Substitutions in a minibinder against a DUF3284 domain-containing protein

Target, a DUF3284 domain-containing protein from Bacillota: MIQVQELLYIDAADFFKHIAESVAYDISEATGKKVRVKQLHKGFSYKKTMKNKVGRKGEVDINITEWDPPHIYKAEFSSYGGVNTLSYEIEDLADGRIGVTYSEDFKGRNRSSDWNFKLMNLFYKGRAKKRATRLLRAVEKYAQEEKAKENKIEDNQEA

Starting binder: MSLEEFKEFVARFIGITLDNEIIMNANPLFSKDLSFEEWFEDLYDIFRDFFEEIYGDEPGYDFDDFSKEQIRELFKKQLEKEKKLAAQ

This is the structural model for those sequences.
């Protein structure tokens, strides 16, 4: 299990909105049907065909296991190699920031090879941590930029 | 550690990484269309940590014997090999 915790200068609704829109977009692209954020709920499931870096394909089943906007999002990703879970838990802080706790856990299938299983867990944990940190910081930057655009538009309208 | 031994370690690491990418790249909140440089940078620290887990207590096995540029080129060459195999 990996866990990343960040304090962000953005409110929970704005943070969650970007996550939810990304999830709805992903489902729409994977299924070929337009799926809106309002349709997302606990138990929502879909499939994706994925490629690796060299173009080899595989199928992943995705299930939303918790959906409580703007504070909780959890999902399960399943393939022949195992199950990955992710979790976003968002706390409103008294100073106007949010505390975002991002967690991932990977459970491989029971296999005889300790070495390959150990490698898989190490790679997964390390890679997911880096991606989570990058994502949280990118969402903060994006939301701050959108707020600045809104302020500039309001200022121009008043002038 | 010989260069040939290190190349085999790189090949095995990349093979396992490519197998695991199917599930890891499905996460809708992570980029899955990385350039080679982005992909290498994401993996470099994990690669070092794995080397140290396997060989960190072994005399004569030192990660610092191999430069980051050397490792980048080995990754690039191995990825080309894997791409050819996937096309067959």

All structures and binding effects described here were computed, and none should be taken as an experimental measurement.

Round 1. After R12K and D42E, the binder was predicted to hold the target about as tightly as the starting design, which remained the reference. Lys12, in the binder's first helix, lay against target Trp115 as arginine had. In the second helix, Glu42 exchanged a salt bridge with target Arg134 for bridges with Arg127 and Arg131, with no evident net benefit.

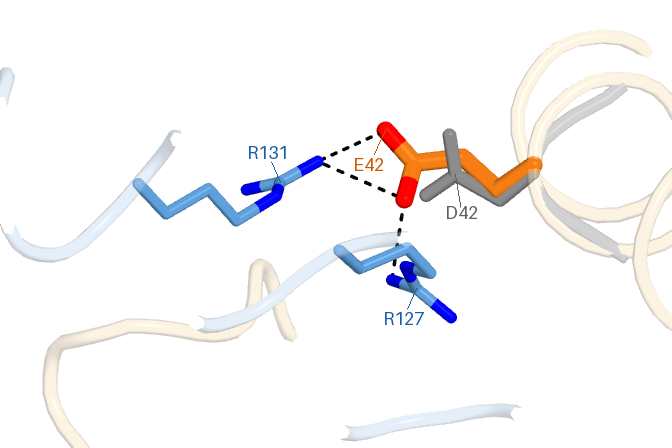
D42E near target Arg127 and Arg131, with the old binder laid onto the new pose (old side chain gray, new orange, target blue). The close-ups each come from a single predicted structure, whose polar contacts are dashed; the text counts only contacts that most of the models share.

Round 2. According to the prediction, the M24F variant bound much like the reference and was not kept. In the first helix, Met24 had contacted target Tyr124, whereas the phenyl ring rested on Arg127, Ala128 and Arg131. One set of packing contacts apparently substituted for another.

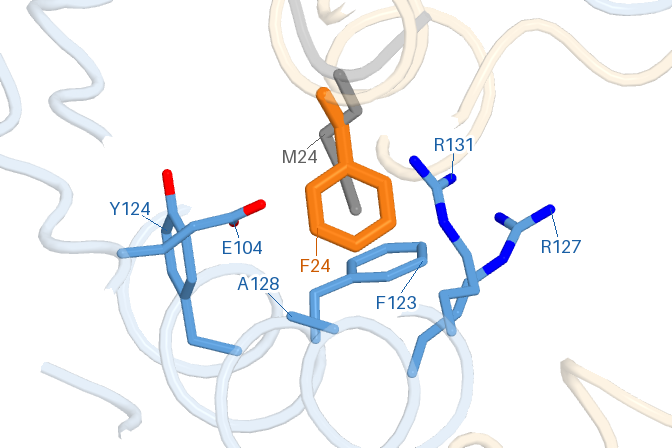
M24F with target Tyr124, Arg127, Ala128 and Arg131.

Round 3. With R12K, L29E and I46L, modelled binding rose, and this variant became the reference. Loop residue Glu29 retained leucine's contacts with target Ile19 and Leu135, lost Tyr88, and added hydrogen bonds to His18 and Ser22, suggesting a fit to a partly polar site. In the second helix, Leu46 kept target Phe123 but traded Gly126 and Arg127 for the hydrophobic Leu119 and Leu122. Lys12 stayed on target Trp115. No single substitution could be credited.

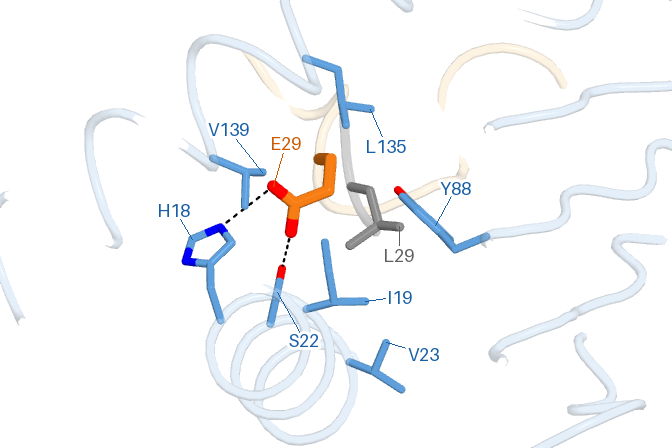
L29E with target His18, Ile19, Ser22, Tyr88 and Leu135.

Round 4. The variant carrying A26P, F50S and E82L lost much of its predicted affinity and was discarded. Proline, which has no amide hydrogen, removed the backbone hydrogen bond between binder position 26 and target Lys48. In the second helix, Ser50 gave up most of phenylalanine's packing against target Trp115, Lys118, Leu119 and Leu122. In the third, Leu82 could not form the salt bridge to target Arg56. Any of these may have contributed.

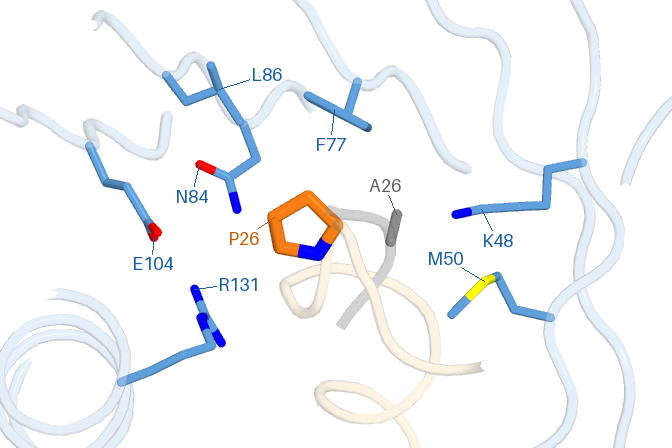
A26P with target Lys48, Met50, Phe77 and Leu86.

Round 5. The binding prediction for K12N was a loss, so Lys12 stayed. Asn12 still touched target Trp115, and the contacts alone did not explain the result. The longer, positively charged lysine and arginine side chains may suit an indole ring better.

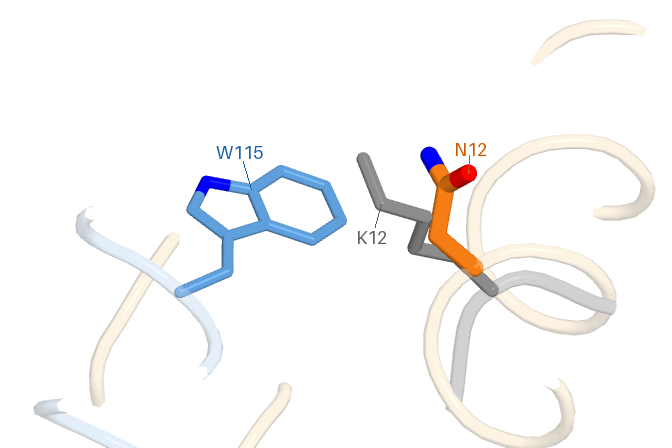
K12N beside target Trp115.

Round 6. After A26G, the modelled binder held the target more loosely than the reference did. Ala26, at the end of the first helix, had packed against target Met50, Val60 and Phe77 and made a backbone hydrogen bond to Lys48. Glycine kept only marginal contacts, and binder Ile23 lost target Phe77 and Ser78. The retained alanine probably both filled space and steadied the backbone.

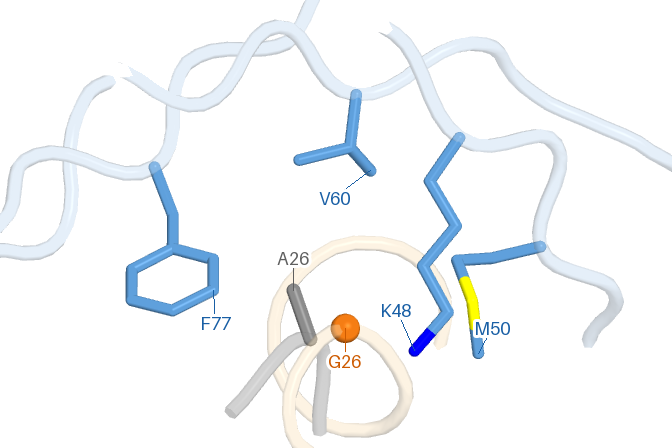
A26G with target Lys48, Met50, Val60 and Phe77.

Round 7. The variant with L18M, E29D and F50W was predicted to bind far worse and was rejected. No reliable bound arrangement emerged, so its contacts could not be read. The substitutions affected three well-engaged binder residues: Leu18 against target Asn52, Lys53 and Val54, Glu29 with its hydrogen bonds, and Phe50 on the patch around target Leu119.

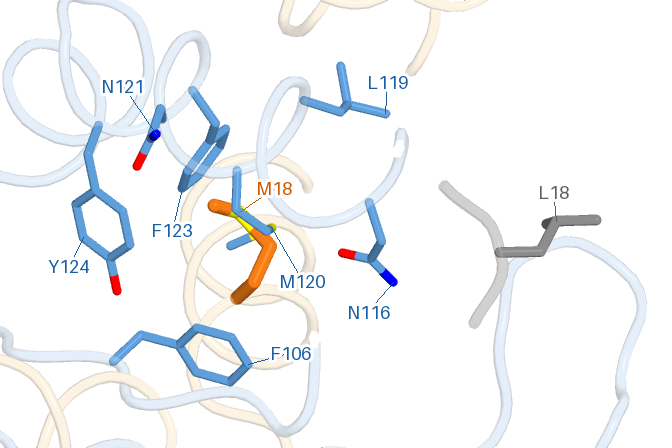
L18M, laid onto the earlier design's pose, with target Asn116, Leu119, Met120 and Phe123.

Round 8. With N25D, N27D and D42E, computed binding dropped, and none was adopted. Binder Asp25 turned a hydrogen bond with target Arg131 into a salt bridge, and Glu42 formed one with Arg127. Loop residue Asp27, however, lost asparagine's hydrogen bond to target Tyr102 and sat against Phe77 and Leu86. Placing a charge on that nonpolar surface may have outweighed the new ion pairs.

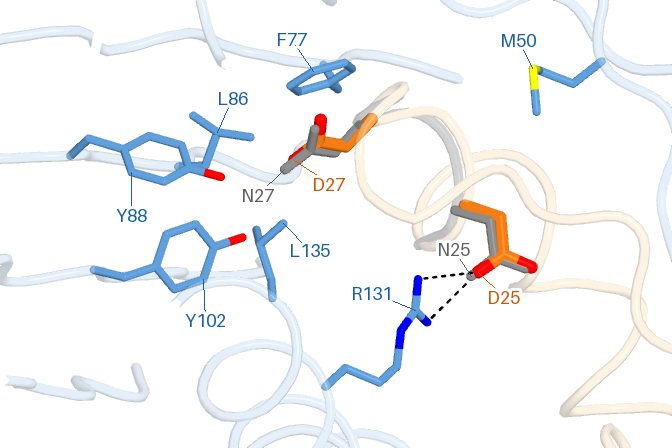
N27D and N25D with target Phe77, Leu86, Tyr102 and Arg131.

Round 9. The L43K variant lost a great deal of predicted affinity, and leucine was kept. Leu43, in the second helix, had only grazed target Arg127, and the variant could not be placed with confidence. Lysine may have disturbed the binder's own core or been repelled by that arginine.

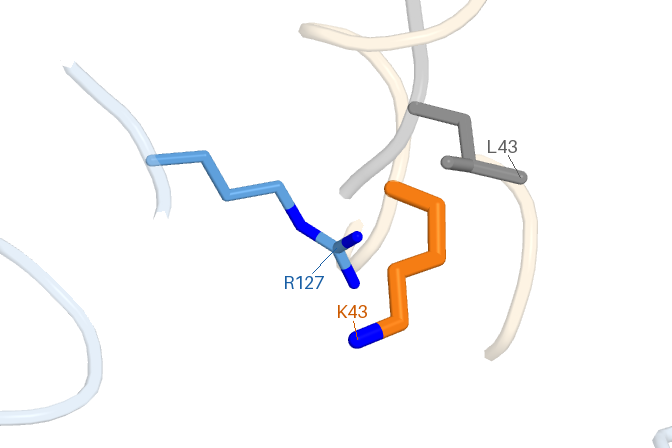
L43K, laid onto the earlier design's pose, near target Arg127.

Round 10. The prediction for D19E was a gain in binding, making it the new reference. Asp19, in the first helix, had formed a salt bridge with target Arg56, whereas Glu19 merely brushed Asn116, and some packing by binder Ile23 and Ala26 disappeared. The contacts did not account for the gain. Glutamate's greater helix propensity was one possible cause.

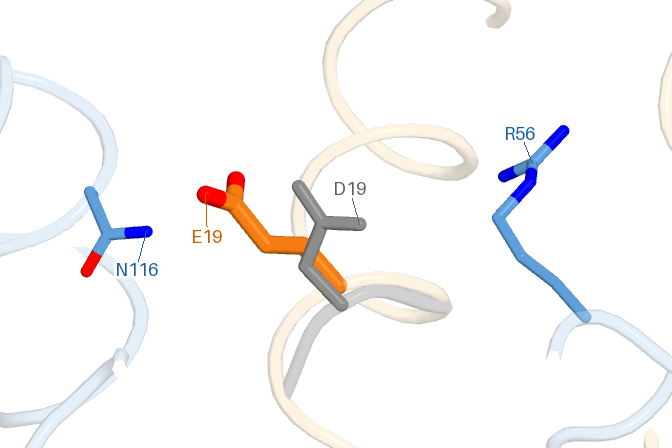
D19E with target Arg56 and Asn116.

Round 11. After F50L and E82D, the binder was expected to hold the target less tightly, and the reference stood. Of the target residues that Phe50 had covered, leucine reached only Leu119, while binder Glu53 lost target Leu122. Position 82 was peripheral before and after. Reduced coverage of the hydrophobic patch seemed the likelier cause, although F50L was not tested alone.

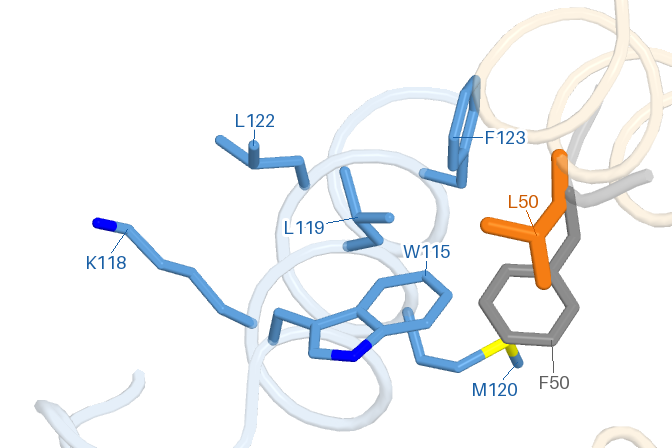
F50L with target Trp115, Lys118, Leu119 and Leu122.

Round 12. According to the prediction, the variant with A26W and E82W bound far worse, and it was set aside. Trp26 reached target Phe77, Asn84, Leu86 and Glu104 but lost the backbone bond to Lys48. Binder Ile23 and Asn27 also lost packing, suggesting that the bulky ring displaced its neighbours. Trp82 made only slight contact with target Val54.

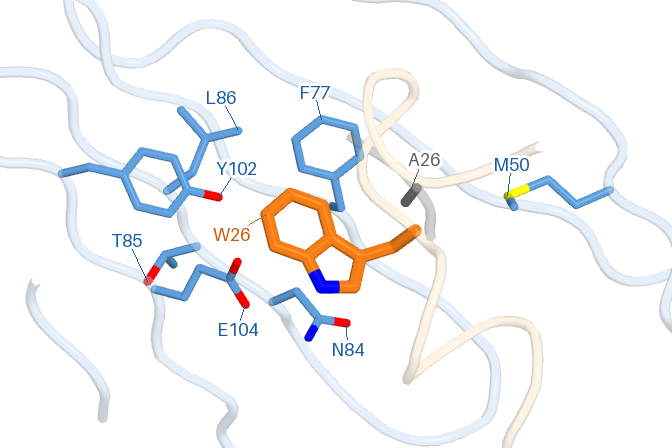
A26W with target Phe77, Asn84, Leu86 and Glu104.

Round 13. When A26G was tried in the reference containing Glu19, modelled binding fell, and alanine again stayed. As in round 6, the backbone bond to target Lys48 vanished and binder Ile23 lost target Phe77. Together with the proline and tryptophan variants, this suggested a site suited to a small side chain on a well-ordered backbone.

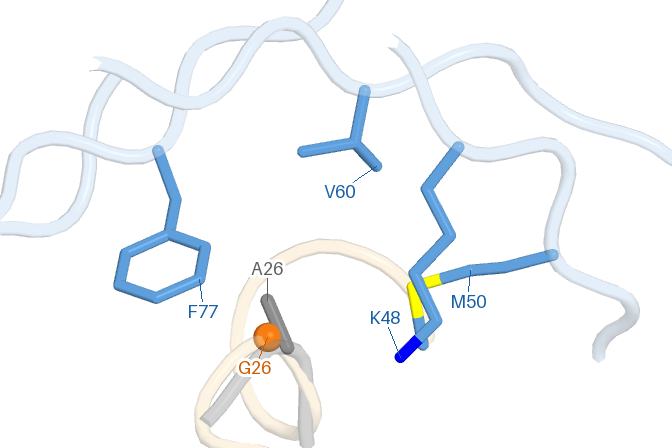
A26G with target Lys48, Met50, Val60 and Phe77.

Round 14. The L18S variant suffered a large loss of predicted affinity and was dropped. Leu18, in the first helix, had packed against target Asn52, Lys53 and Val54 and made a backbone hydrogen bond to Asn52. With the small, polar serine, no dependable complex was obtained, suggesting that leucine helped anchor the binder.

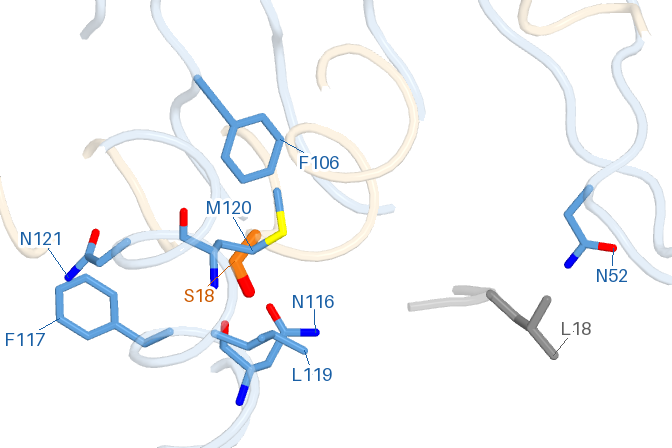
L18S, laid onto the earlier design's pose, with target Asn52, Asn116, Leu119 and Met120.

Round 15. The binding prediction for N20Q with D33Q was a large loss, and neither was retained. Gln20, in the first helix, contacted target Met120 as asparagine had, and loop position 33 made no lasting target contact in either form. The contacts offered no explanation.

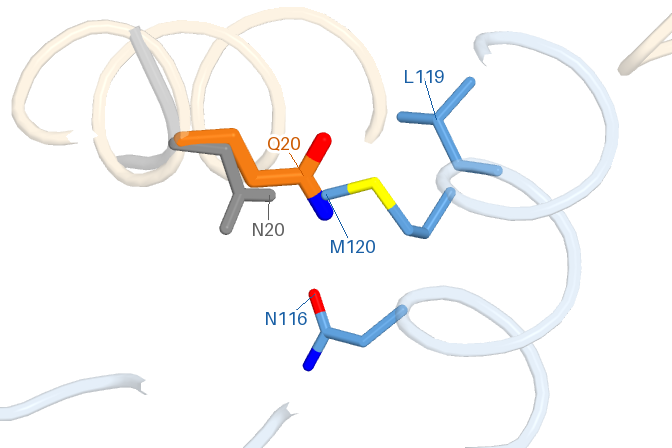
N20Q with target Asn116, Leu119 and Met120.

Round 16. After E82T, the binder was predicted to hold the target about as tightly as the reference, which was unchanged. Glu82 had skimmed target Val54 and Arg56, while threonine packed against Val54. This third-helix position appeared to contribute little.

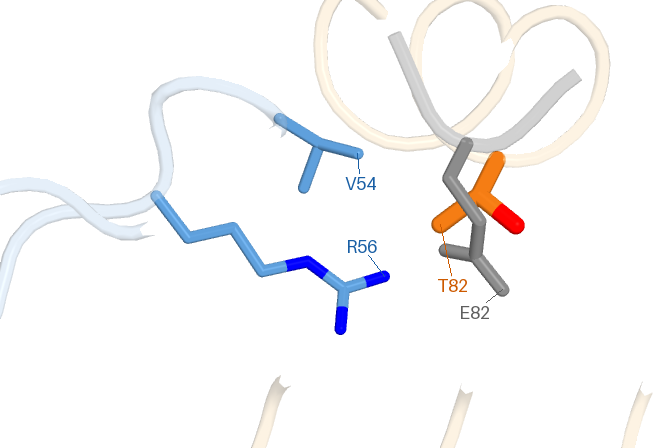
E82T with target Val54 and Arg56.

Round 17. According to the prediction, the variant with T17V and E58V bound better than the reference, and it was adopted. Val17, in the first helix, only grazed target Leu119, as threonine had, and loop position 58 had no persistent target contact before or after. The contacts left the gain unexplained, though an effect on the binder's own conformation was possible.

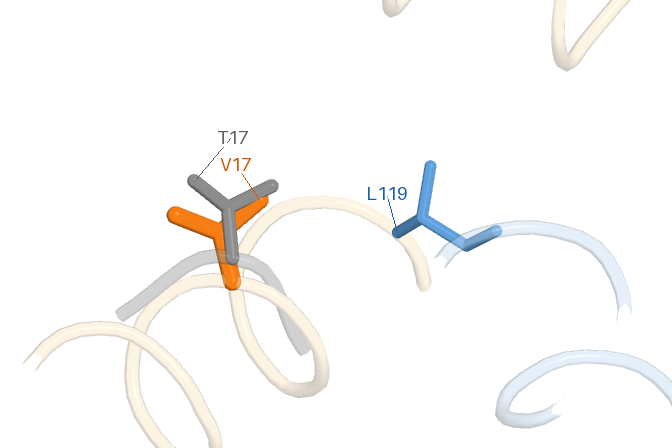
T17V beside target Leu119.

The round 17 variant was the best overall. It carried R12K, T17V, D19E, L29E, I46L and E58V, had a confidently modelled interface, and was predicted to bind far better than the starting design.

Final binder: MSLEEFKEFVAKFIGIVLENEIIMNANPEFSKDLSFEEWFEDLYDLFRDFFEEIYGDVPGYDFDDFSKEQIRELFKKQLEKEKKLAAQ

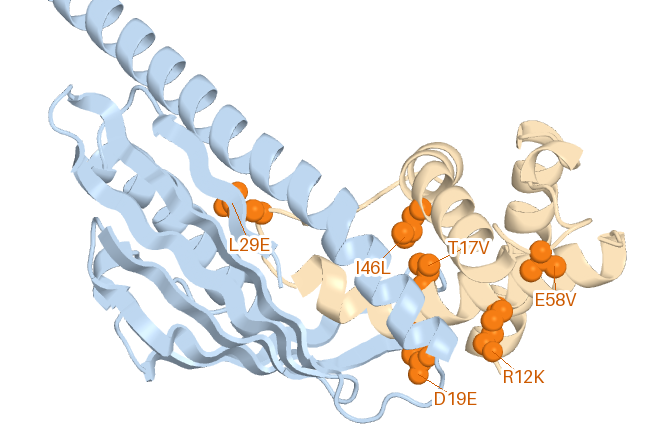
The final complex, with the target pale blue, the binder pale orange and side chains differing from the start as orange spheres.

The predictions favored broad hydrophobic coverage of target Trp115, Leu119, Leu122 and Phe123, supplied by binder Phe9, Phe13, Ile16, Leu46, Phe50 and Ile54, with lysine or arginine at position 12. They also favored leucine at 18 against target Asn52 to Val54, and alanine at 26 beside Lys48 and Phe77. Binder Ile22 and Ile23 packed against the target's strands, although neither was varied. The best design had Glu19, Asn27 bonded to target Tyr102, and Glu29 bonded to target His18 and Ser22.

The predictions argued against Asn12, Ser18, Gly26 and Lys43 in the binder and, less directly because other substitutions accompanied them, against proline or tryptophan at 26, aspartate at 27, replacing Phe50, and pairing Gln20 with Gln33. Extra salt bridges to the target's arginines were no reliable route to tighter predicted binding.